Mutating a nanobody against a Devosia DUF6894 protein

The target is a DUF6894 domain-containing protein from Devosia, possibly a single domain of it: MPRYFFHVRDGQYLPDLSGTLCESDEQARAQAISAASEMIVQLGARFFDLRGWQMRVEEEGGRPLFTLYFSGLIVAAE

The starting binder is a 124-residue nanobody: QVQLVESGGGLVQAGGSLTLSCVASGRTDVIIGMGWFRQAPGKEREFVAAINWALDVTNYADSVKGRFTISRDDAKNTVYLQMNSLKPEETAVYYCAARTTWFGFRKPEAYAYWGQGTQVTVSS

Here is the predicted structure of the unmutated complex.
């Protein structure tokens, strides 16, 4: 099974140094969504204190797959 | 690679408090979260609490919410479990664990490194 790395940036860089075996790119996408959802829910309102949250996923050997981006914008009066 | 050492266990009366500590050493840069599990004799390890290196986000088992608090001191590579209002059924060996992946923080299988455990005994 291919190994995938799930690197997080939430105001600081949190590299995935161990990686996870997934059967396919599709499984890696599902895993990334699951992990992101869990992390964002636990952040709650603090999510808006971030200047964006991202997870960059690559296969072992460096092949990039995708990047998840989540952000919220508080609308300023003026 | 990664070594985890728990301390702070002991005997306490029901309603009492204890603070457990877990010191991580070795290749701690691979750690992205740590947690506490407990195991009573003859039972499977069960999830107690976890803290995520992403903004120190915390999670608790329903049975301990509001009574237990997990925290960390990054400068000391230490994670703490403050246990308040302890109940006799919480008598168990408490294990510190470290995970290196973002998945499954409630499952023991997601944790690559484990401490040797510290006994907590809550008397009636």
């Amino acid at each position: 099974m291919p190994r995938y790395f799930f690197h997080v940036r939430d105001g600081q860089y949190l590299p995935d140094l161990s990686g996870t075996l997934c059967e396919s790119d599709e499984q890696a996408r599902a895993q990334a969504i699951s992990a992101a959802s869990e992390m964002i829910v636990q952040l709650g309102a603090r999510f808006f204190d971030l200047r964006g949250w991202q997870m960059r996923v690559e296969e072992e050997g460096g092949r990039p797959l995708f990047t998840l981006y989540f952000s919220g914008l508080i609308v300023a009066a003026e | 690679q990664v070594q985890l050492v728990e301390s702070g266990g002991g005997l306490v009366q029901a309603g009492g408090s204890l603070t457990l500590s877990c010191v991580a050493s070795g290749r701690t840069d691979v750690i992205i979260g740590m947690g506490w599990f407990r195991q009573a004799p003859g039972k499977e390890r069960e999830f107690v609490a976890a803290i995520n290196w992403a903004l120190d986000v915390t999670n608790y088992a329903d049975s301990v919410k509001g009574r237990f608090t997990i925290s960390r001191d990054d400068a000391k590579n230490t994670v703490y479990l403050q246990m308040n209002s302890l109940k006799p059924e919480e008598t168990a060996v408490y294990y510190c664990a470290a995970r290196t992946t973002w998945f499954g923080f409630r499952k023991p299988e997601a944790y690559a490194y484990w401490g040797q455990g510290t006994q907590v005994t809550v008397s009636s």

All structures and binding effects here come from computation, not measurement. Residues are numbered sequentially along each chain, not by an antibody scheme.

The nanobody sits mainly on its CDR2 and CDR3 loops. In CDR2, Leu55, Val57 and Asn59 cover the target's helical Gln42 and Leu43 and nearby loops, while Trp53 makes a backbone hydrogen bond with target Gln12. In CDR3, Trp102 reaches the target's strand residues Phe6 and Val8, and Phe103 and Phe105 lie along the helix. Asp29 of CDR1 rests against target Leu17. This design is the first reference, the best so far, on which new mutations are made.

1. Leucine 55 to glutamate is paired with tryptophan 102 to phenylalanine. Leu55 touches target Asp10, Leu43 and Leu50; Trp102 touches target Phe6, Val8, Leu14 and Met39 and hydrogen-bonds to the Phe6 backbone. In this binder, the pair is predicted to impair binding. No reliable pose emerges. Glutamate brings charge near Asp10 and phenylalanine lacks the indole's hydrogen-bond donor, so either could be responsible.

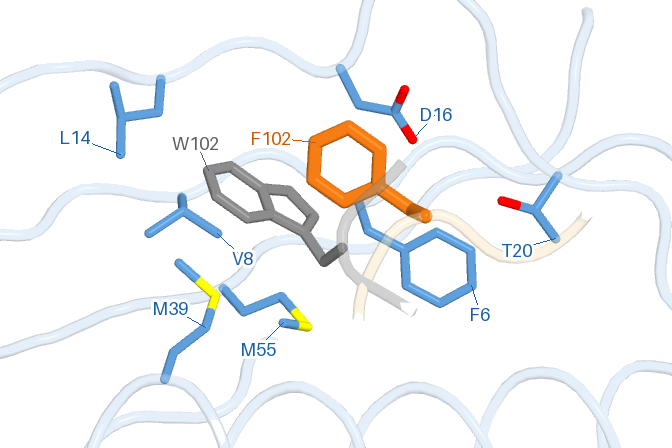
Tryptophan 102 (gray) to phenylalanine (orange), with target residues including Phe6, Val8, Leu14 and Met39 in blue. Only one of the repeated predictions is pictured each time, with dashes for its possible hydrogen bonds; the text goes by what most predictions agree on, which may be fewer bonds.

2. Leucine 55 to aspartate alone changes the residue beside target Asp10, Leu43 and Leu50. Against the reference, it likely loses on predicted binding. Its placement is uncertain, but a carboxylate probably suits neither the leucines nor the neighboring acid.

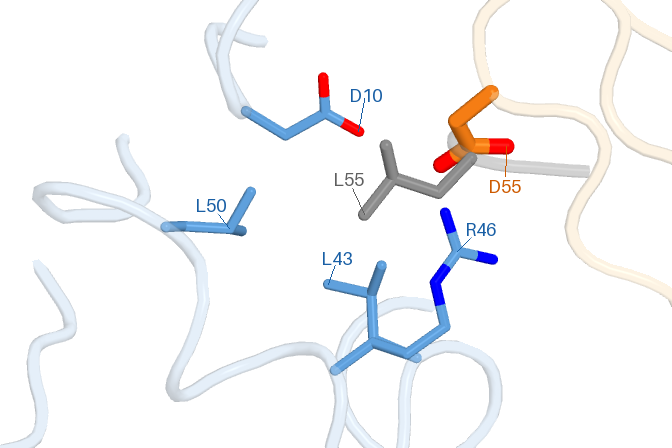
Leucine 55 to aspartate, with target Asp10, Leu43, Arg46 and Leu50.

3. Threonine 100 to serine accompanies phenylalanine 105 to aspartate. Thr100 grazes target Asp16 and Ser18, and Phe105 lies against target Glu38. Computed affinity is lower than the reference's. The complex is poorly defined; repulsion between the new aspartate and Glu38 is plausible, though the serine may contribute.

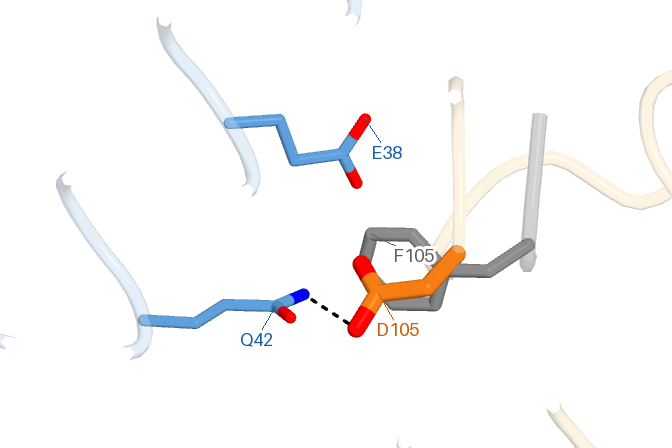
Phenylalanine 105 to aspartate, with target Glu38 and Gln42.

4. Isoleucine 32 to leucine comes with asparagine 59 to leucine. Ile32 brushes target Pro15, and Asn59 hydrogen-bonds to target Gln42. Built from the reference, this design is predicted to be much the stronger binder, and both mutations carry forward. Leu32 stays peripheral, while Leu59 rests on Gln42 without the hydrogen bond. Elsewhere, Leu55 gains a backbone hydrogen bond with target Asp10, and Trp102 reaches target Met55. The loops may seat better, though neither mutation can be credited alone.

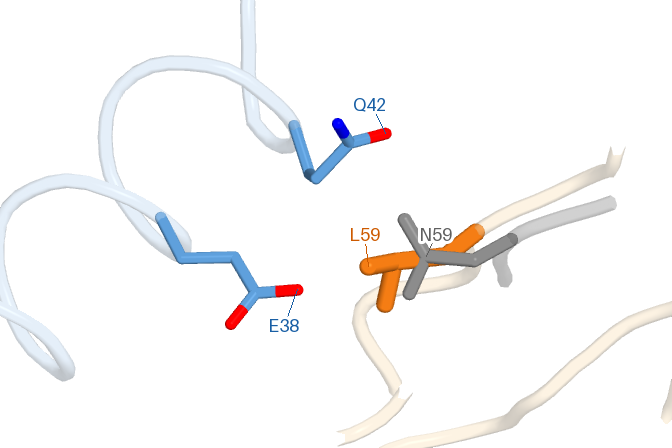
Asparagine 59 to leucine, with target Glu38 and Gln42.

5. Asparagine 52 to leucine and threonine 101 to histidine alter residues that skim target Met39 and Thr20, respectively. The prediction flags a possible affinity gain, and this design becomes the reference. Both contacts stay light, but binder Val30 now meets target Leu17, and binder Trp53 lies on target Leu14 and recovers its backbone bond with Gln12. The benefit may be indirect, through loop shape.

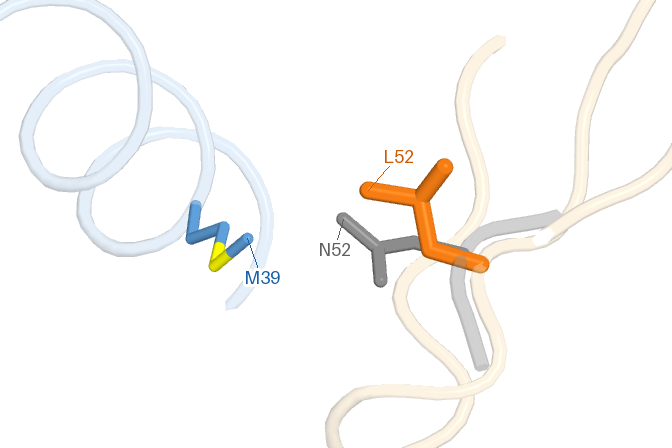
Asparagine 52 to leucine, with target Met39.

6. Leucine 32 to asparagine joins phenylalanine 103 to tryptophan. Leu32 grazes target Pro15 and Asp16, while Phe103 nestles among target Phe6, Thr20, Gln31 and Ala35. The modelled consequence for complex formation is a large loss. No dependable pose results. Tryptophan may be too bulky, or asparagine may unsettle CDR1.

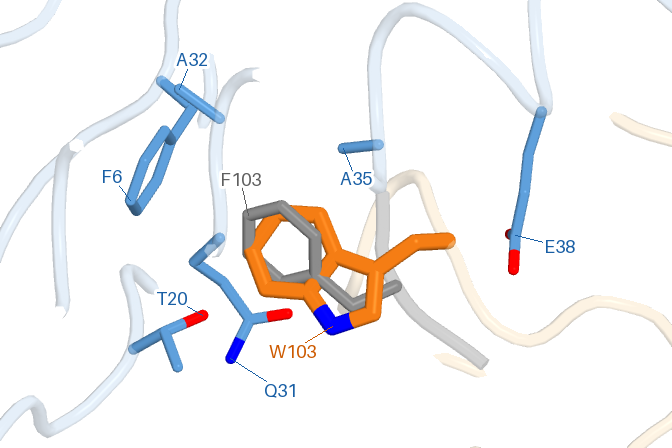
Phenylalanine 103 to tryptophan, with target Phe6, Thr20, Gln31 and Ala35.

7. Aspartate 29 to glycine is combined with leucine 55 to isoleucine. Asp29 touches target Leu17; Leu55 touches the target's Asp10, Leu43, Leu50 and Trp53. Introduced together, they are expected to impair binding severely. The binder cannot be placed reliably. Glycine could loosen CDR1, and isoleucine's branching next to the backbone could distort CDR2.

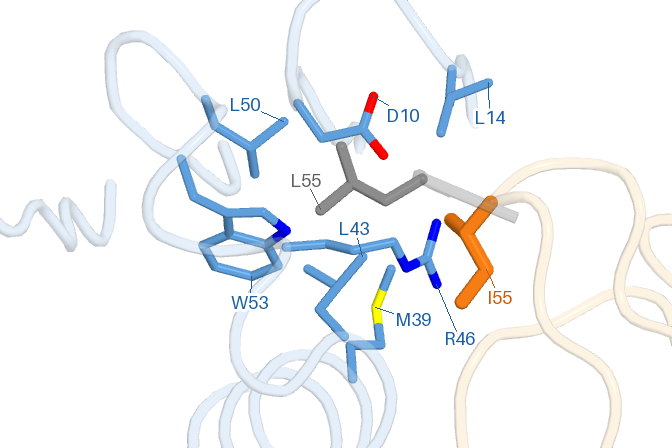
Leucine 55 to isoleucine, with target Asp10, Leu43, Leu50 and Trp53.

8. Threonine 100 to proline changes a residue in faint contact with target Asp16 and Ser18. Against the reference, it likely loses heavily on predicted binding. There is no trustworthy pose. Proline restricts the backbone and removes an amide hydrogen, which may misshape the loop carrying binder Trp102 and Phe103.

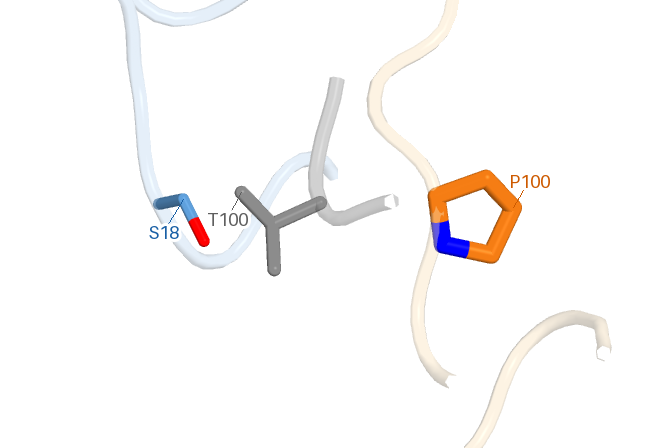
Threonine 100 to proline, with target Ser18.

9. Alanine 54 to aspartate replaces a small residue resting on target Met39. Computed affinity is far lower than the reference's. The pose is unresolved, but the larger, charged side chain would probably be crowded and close to target Asp10.

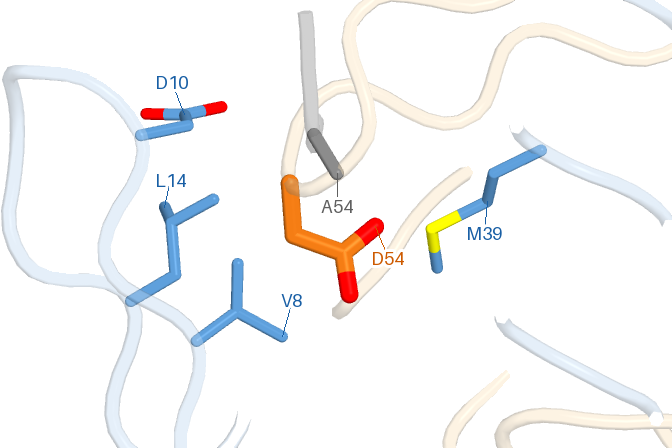
Alanine 54 to aspartate, laid onto the earlier design's pose, with target Val8, Asp10, Leu14 and Met39.

10. Phenylalanine 103 to leucine comes with phenylalanine 105 to histidine. The first ring touches target Phe6, Thr20, Gln31 and Ala35, the second target Glu38 and Met39. Built from the reference, this design is modelled as much the weaker binder. Leu103 keeps to the helix, losing Phe6 and Thr20; His105 hydrogen-bonds to Glu38 but leaves Met39. Binder Trp53 and Ala54 also lose packing. The new bond apparently cannot repay the lost nonpolar contact.

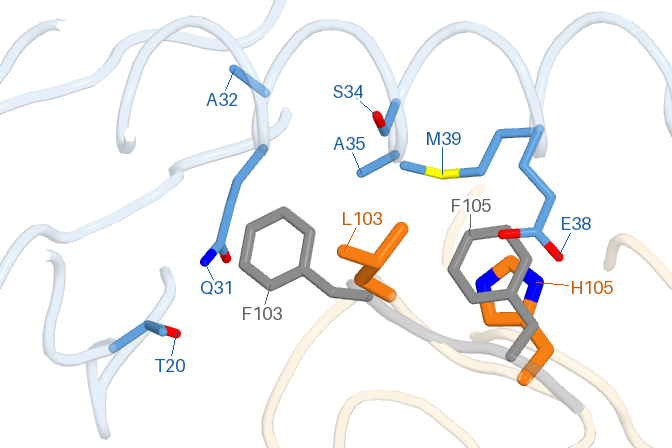
Phenylalanine 103 to leucine and phenylalanine 105 to histidine, with target Gln31, Ser34, Ala35 and Glu38.

11. Leucine 55 to phenylalanine enlarges the residue against target Asp10, Leu43, Leu50 and Trp53. The prediction suggests little change in affinity, and the reference stays. The ring keeps those partners and the backbone bonds with target Asp10 and Arg46, although binder Trp53 loses its bond with target Gln12. This patch seems to accept a larger hydrophobe without rewarding it.

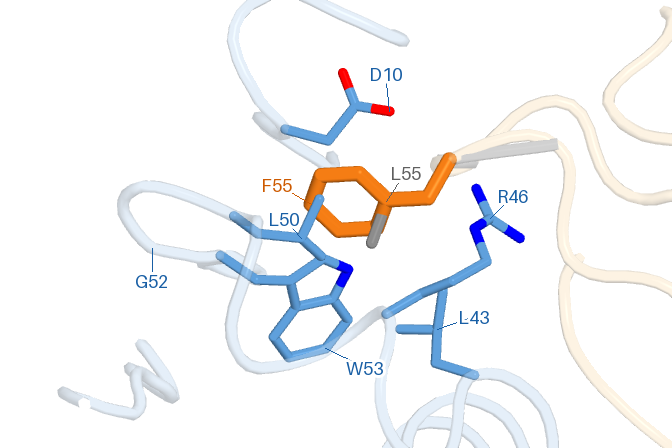
Leucine 55 to phenylalanine, with target Asp10, Leu43, Arg46, Leu50 and Trp53.

12. Tryptophan 53 to phenylalanine shrinks the binder residue that covers target Leu14 and makes a backbone bond with Gln12. In this binder, the mutation is predicted to impair binding. Phe53 only skims target Asp10, Gln12 and Leu14, and the bond is gone. The broader indole probably helps hold this backbone against the target loop.

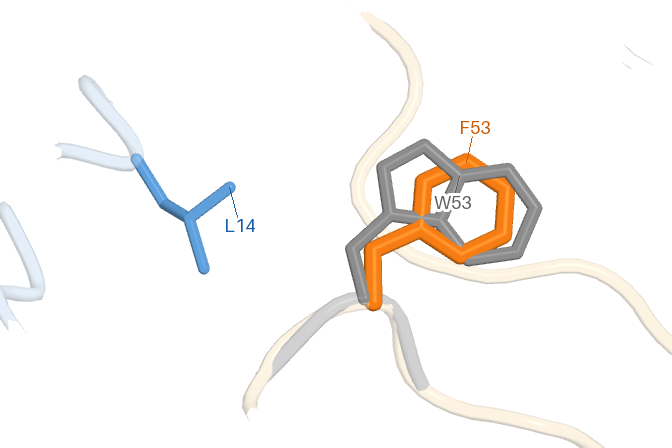
Binder tryptophan 53 to phenylalanine, with target Leu14.

13. Leucine 55 to aspartate is paired with threonine 100 to serine. Leu55 occupies the patch around target Leu43, and Thr100 brushes target Asp16 and Ser18. Against the reference, the pair likely loses by a wide margin on computed binding. Asp55 forms a salt bridge with target Arg46, but sits near the like-charged Asp10 and gives up target Leu50 and Trp53. Other CDR1 and CDR2 contacts disappear, while Ser100 keeps its light touch. Together with design 2, this suggests the salt bridge cannot offset repulsion and lost packing.

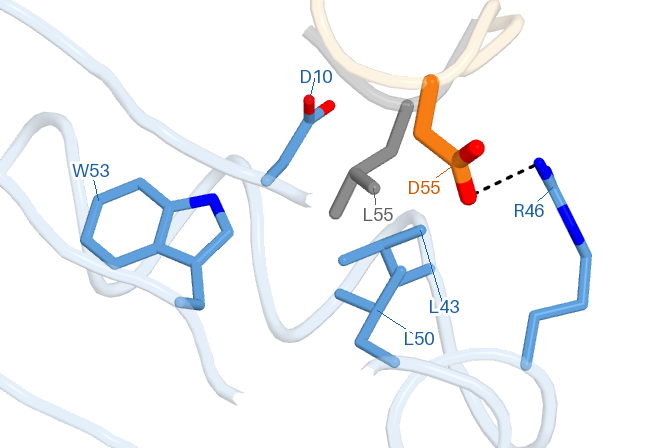
Leucine 55 to aspartate, with target Asp10, Leu43, Arg46, Leu50 and Trp53.

14. Leucine 59 to methionine accompanies phenylalanine 103 to methionine. In the reference, Leu59 lies across target Glu38 and Gln42, and Phe103 among target Phe6, Thr20, Gln31 and Ala35. Predicted affinity is lower. Met103 keeps the ring's partners, whereas Met59 loses Glu38, and binder Ala54 and Leu55 shed some packing. The contacts point toward position 59 without isolating it.

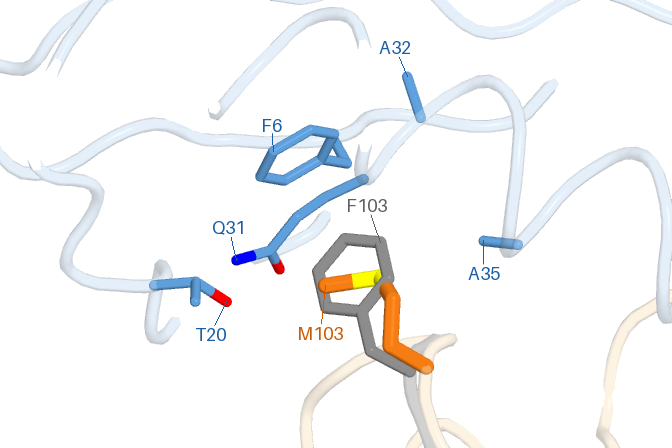
Phenylalanine 103 to methionine, with target Phe6, Thr20, Gln31 and Ala35.

15. Leucine 32 to phenylalanine enlarges a residue that just reaches target Pro15 and Asp16. Made from the reference, this design is expected to be a far weaker binder. The nanobody adopts a different pose, with Phe32 against target Ala30, Gln31 and Ser34. Perhaps the ring cannot fit the original arrangement: light contact need not mean spare room.

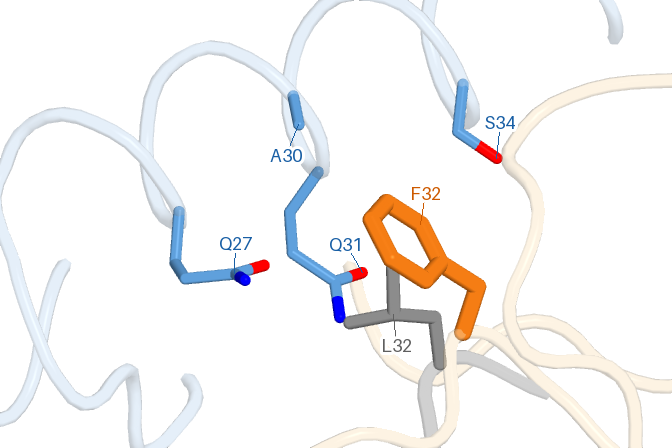
Leucine 32 to phenylalanine, with the old binder laid onto the new pose beside target Gln27, Ala30, Gln31 and Ser34.

16. Alanine 54 to serine adds a hydroxyl to the residue on target Met39. The prediction flags a possible affinity gain, and this becomes the reference. Ser54 hydrogen-bonds to the target's Asp10 and Trp53, while binder Val30 loses target Leu17. Unlike aspartate, a small neutral hydroxyl can probably satisfy these polar groups without crowding or repulsion.

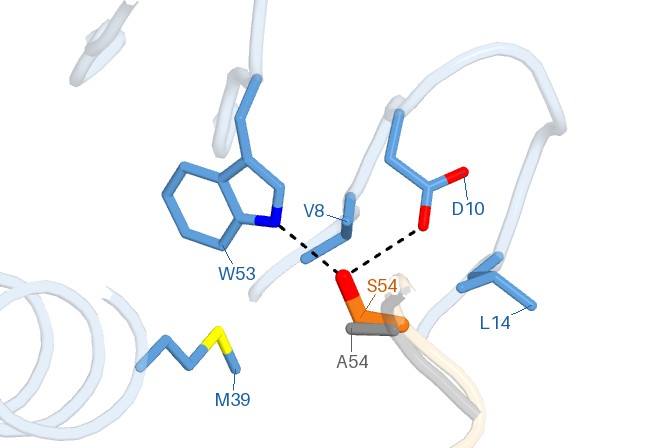
Alanine 54 to serine, with target Asp10, Met39 and Trp53.

17. Phenylalanine 103 to methionine now stands alone, at the site lined by target Phe6, Thr20, Gln31 and Ala35. It makes essentially no difference to modelled complex formation, so the reference stays. Methionine keeps those contacts, and binder Phe105 gains target Ala35. A flexible hydrophobe can apparently replace the ring, which further implicates Met59 in design 14, although the backgrounds differ.

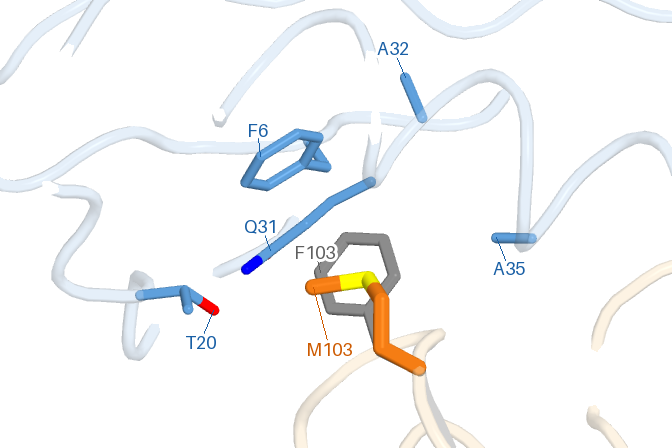
Phenylalanine 103 to methionine, with target Phe6, Thr20, Gln31, Ala32 and Ala35.

18. Alanine 110 to glycine trims a CDR3 residue with no persistent target contact. In this binder, it has no appreciable predicted effect on binding and is not kept. Gly110 also stays clear of the target, which probably explains the tie, even though binder Val30 and Phe105 gain some packing.

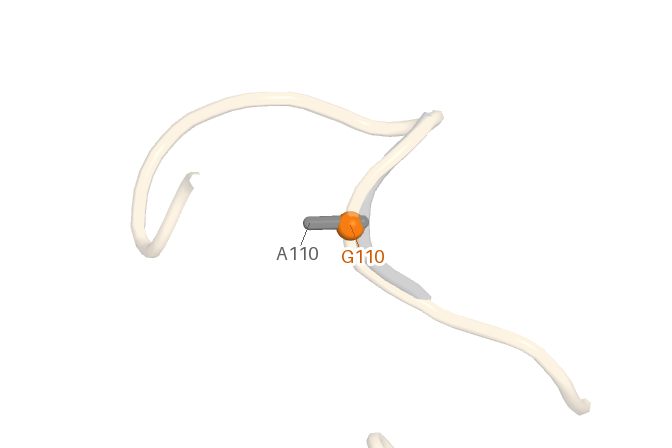
Alanine 110 to glycine, with no target residue near enough to draw.

19. Serine 54 to arginine replaces the hydrogen-bond partner of target Asp10 and Trp53. Against the reference, it likely loses heavily on predicted binding. No convincing pose is found. Although its charge complements Asp10, arginine is probably too long for this recess.

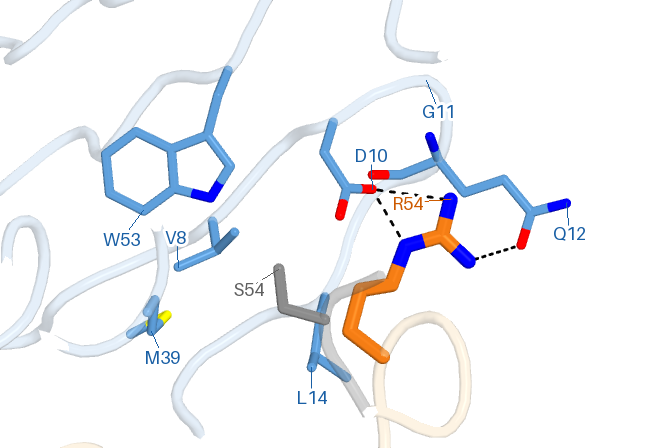
Serine 54 to arginine, with target Val8, Asp10, Leu14, Met39 and Trp53.

The best overall is design 16, predicted to bind far better than the start, with a confidently modelled interface. It carries isoleucine 32 to leucine, asparagine 52 to leucine, alanine 54 to serine, asparagine 59 to leucine and threonine 101 to histidine.

Its sequence is: QVQLVESGGGLVQAGGSLTLSCVASGRTDVILGMGWFRQAPGKEREFVAAILWSLDVTLYADSVKGRFTISRDDAKNTVYLQMNSLKPEETAVYYCAARTHWFGFRKPEAYAYWGQGTQVTVSS

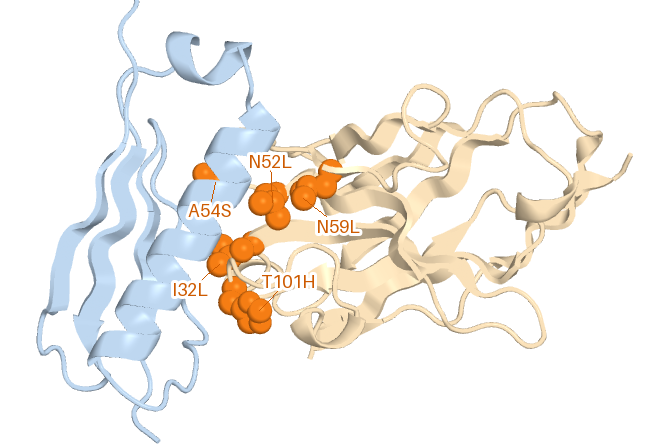
The final complex, with the target pale blue, the binder pale orange and side chains that differ from the start as orange spheres.

The predictions favor a largely hydrophobic CDR2 and CDR3 surface with well-placed hydrogen bonds. In CDR2, that means tryptophan at 53 over target Leu14, a small neutral hydroxyl at 54 for target Asp10 and Trp53, and leucine or phenylalanine at 55 against target Leu43 and Leu50. Binder Leu52, Val57 and Leu59 cover the helix. In CDR3, Trp102 reaches the target's strands, position 103 takes phenylalanine or methionine, and Phe105 lies on target Glu38 and Met39, with binder Arg106 forming a salt bridge to that glutamate. The binder's leucines at 32, 52 and 59 and its His101 arrived in pairs, so their individual benefits remain uncertain, and Trp102 and Phe105 were never changed alone.

The predictions disfavor acids at binder positions 54 and 55 near target Asp10, added bulk such as phenylalanine at 32 or arginine at 54, a smaller ring at 53, and proline at 100. New polar contacts look helpful where they fit with little disturbance, and unhelpful where they cost substantial hydrophobic packing.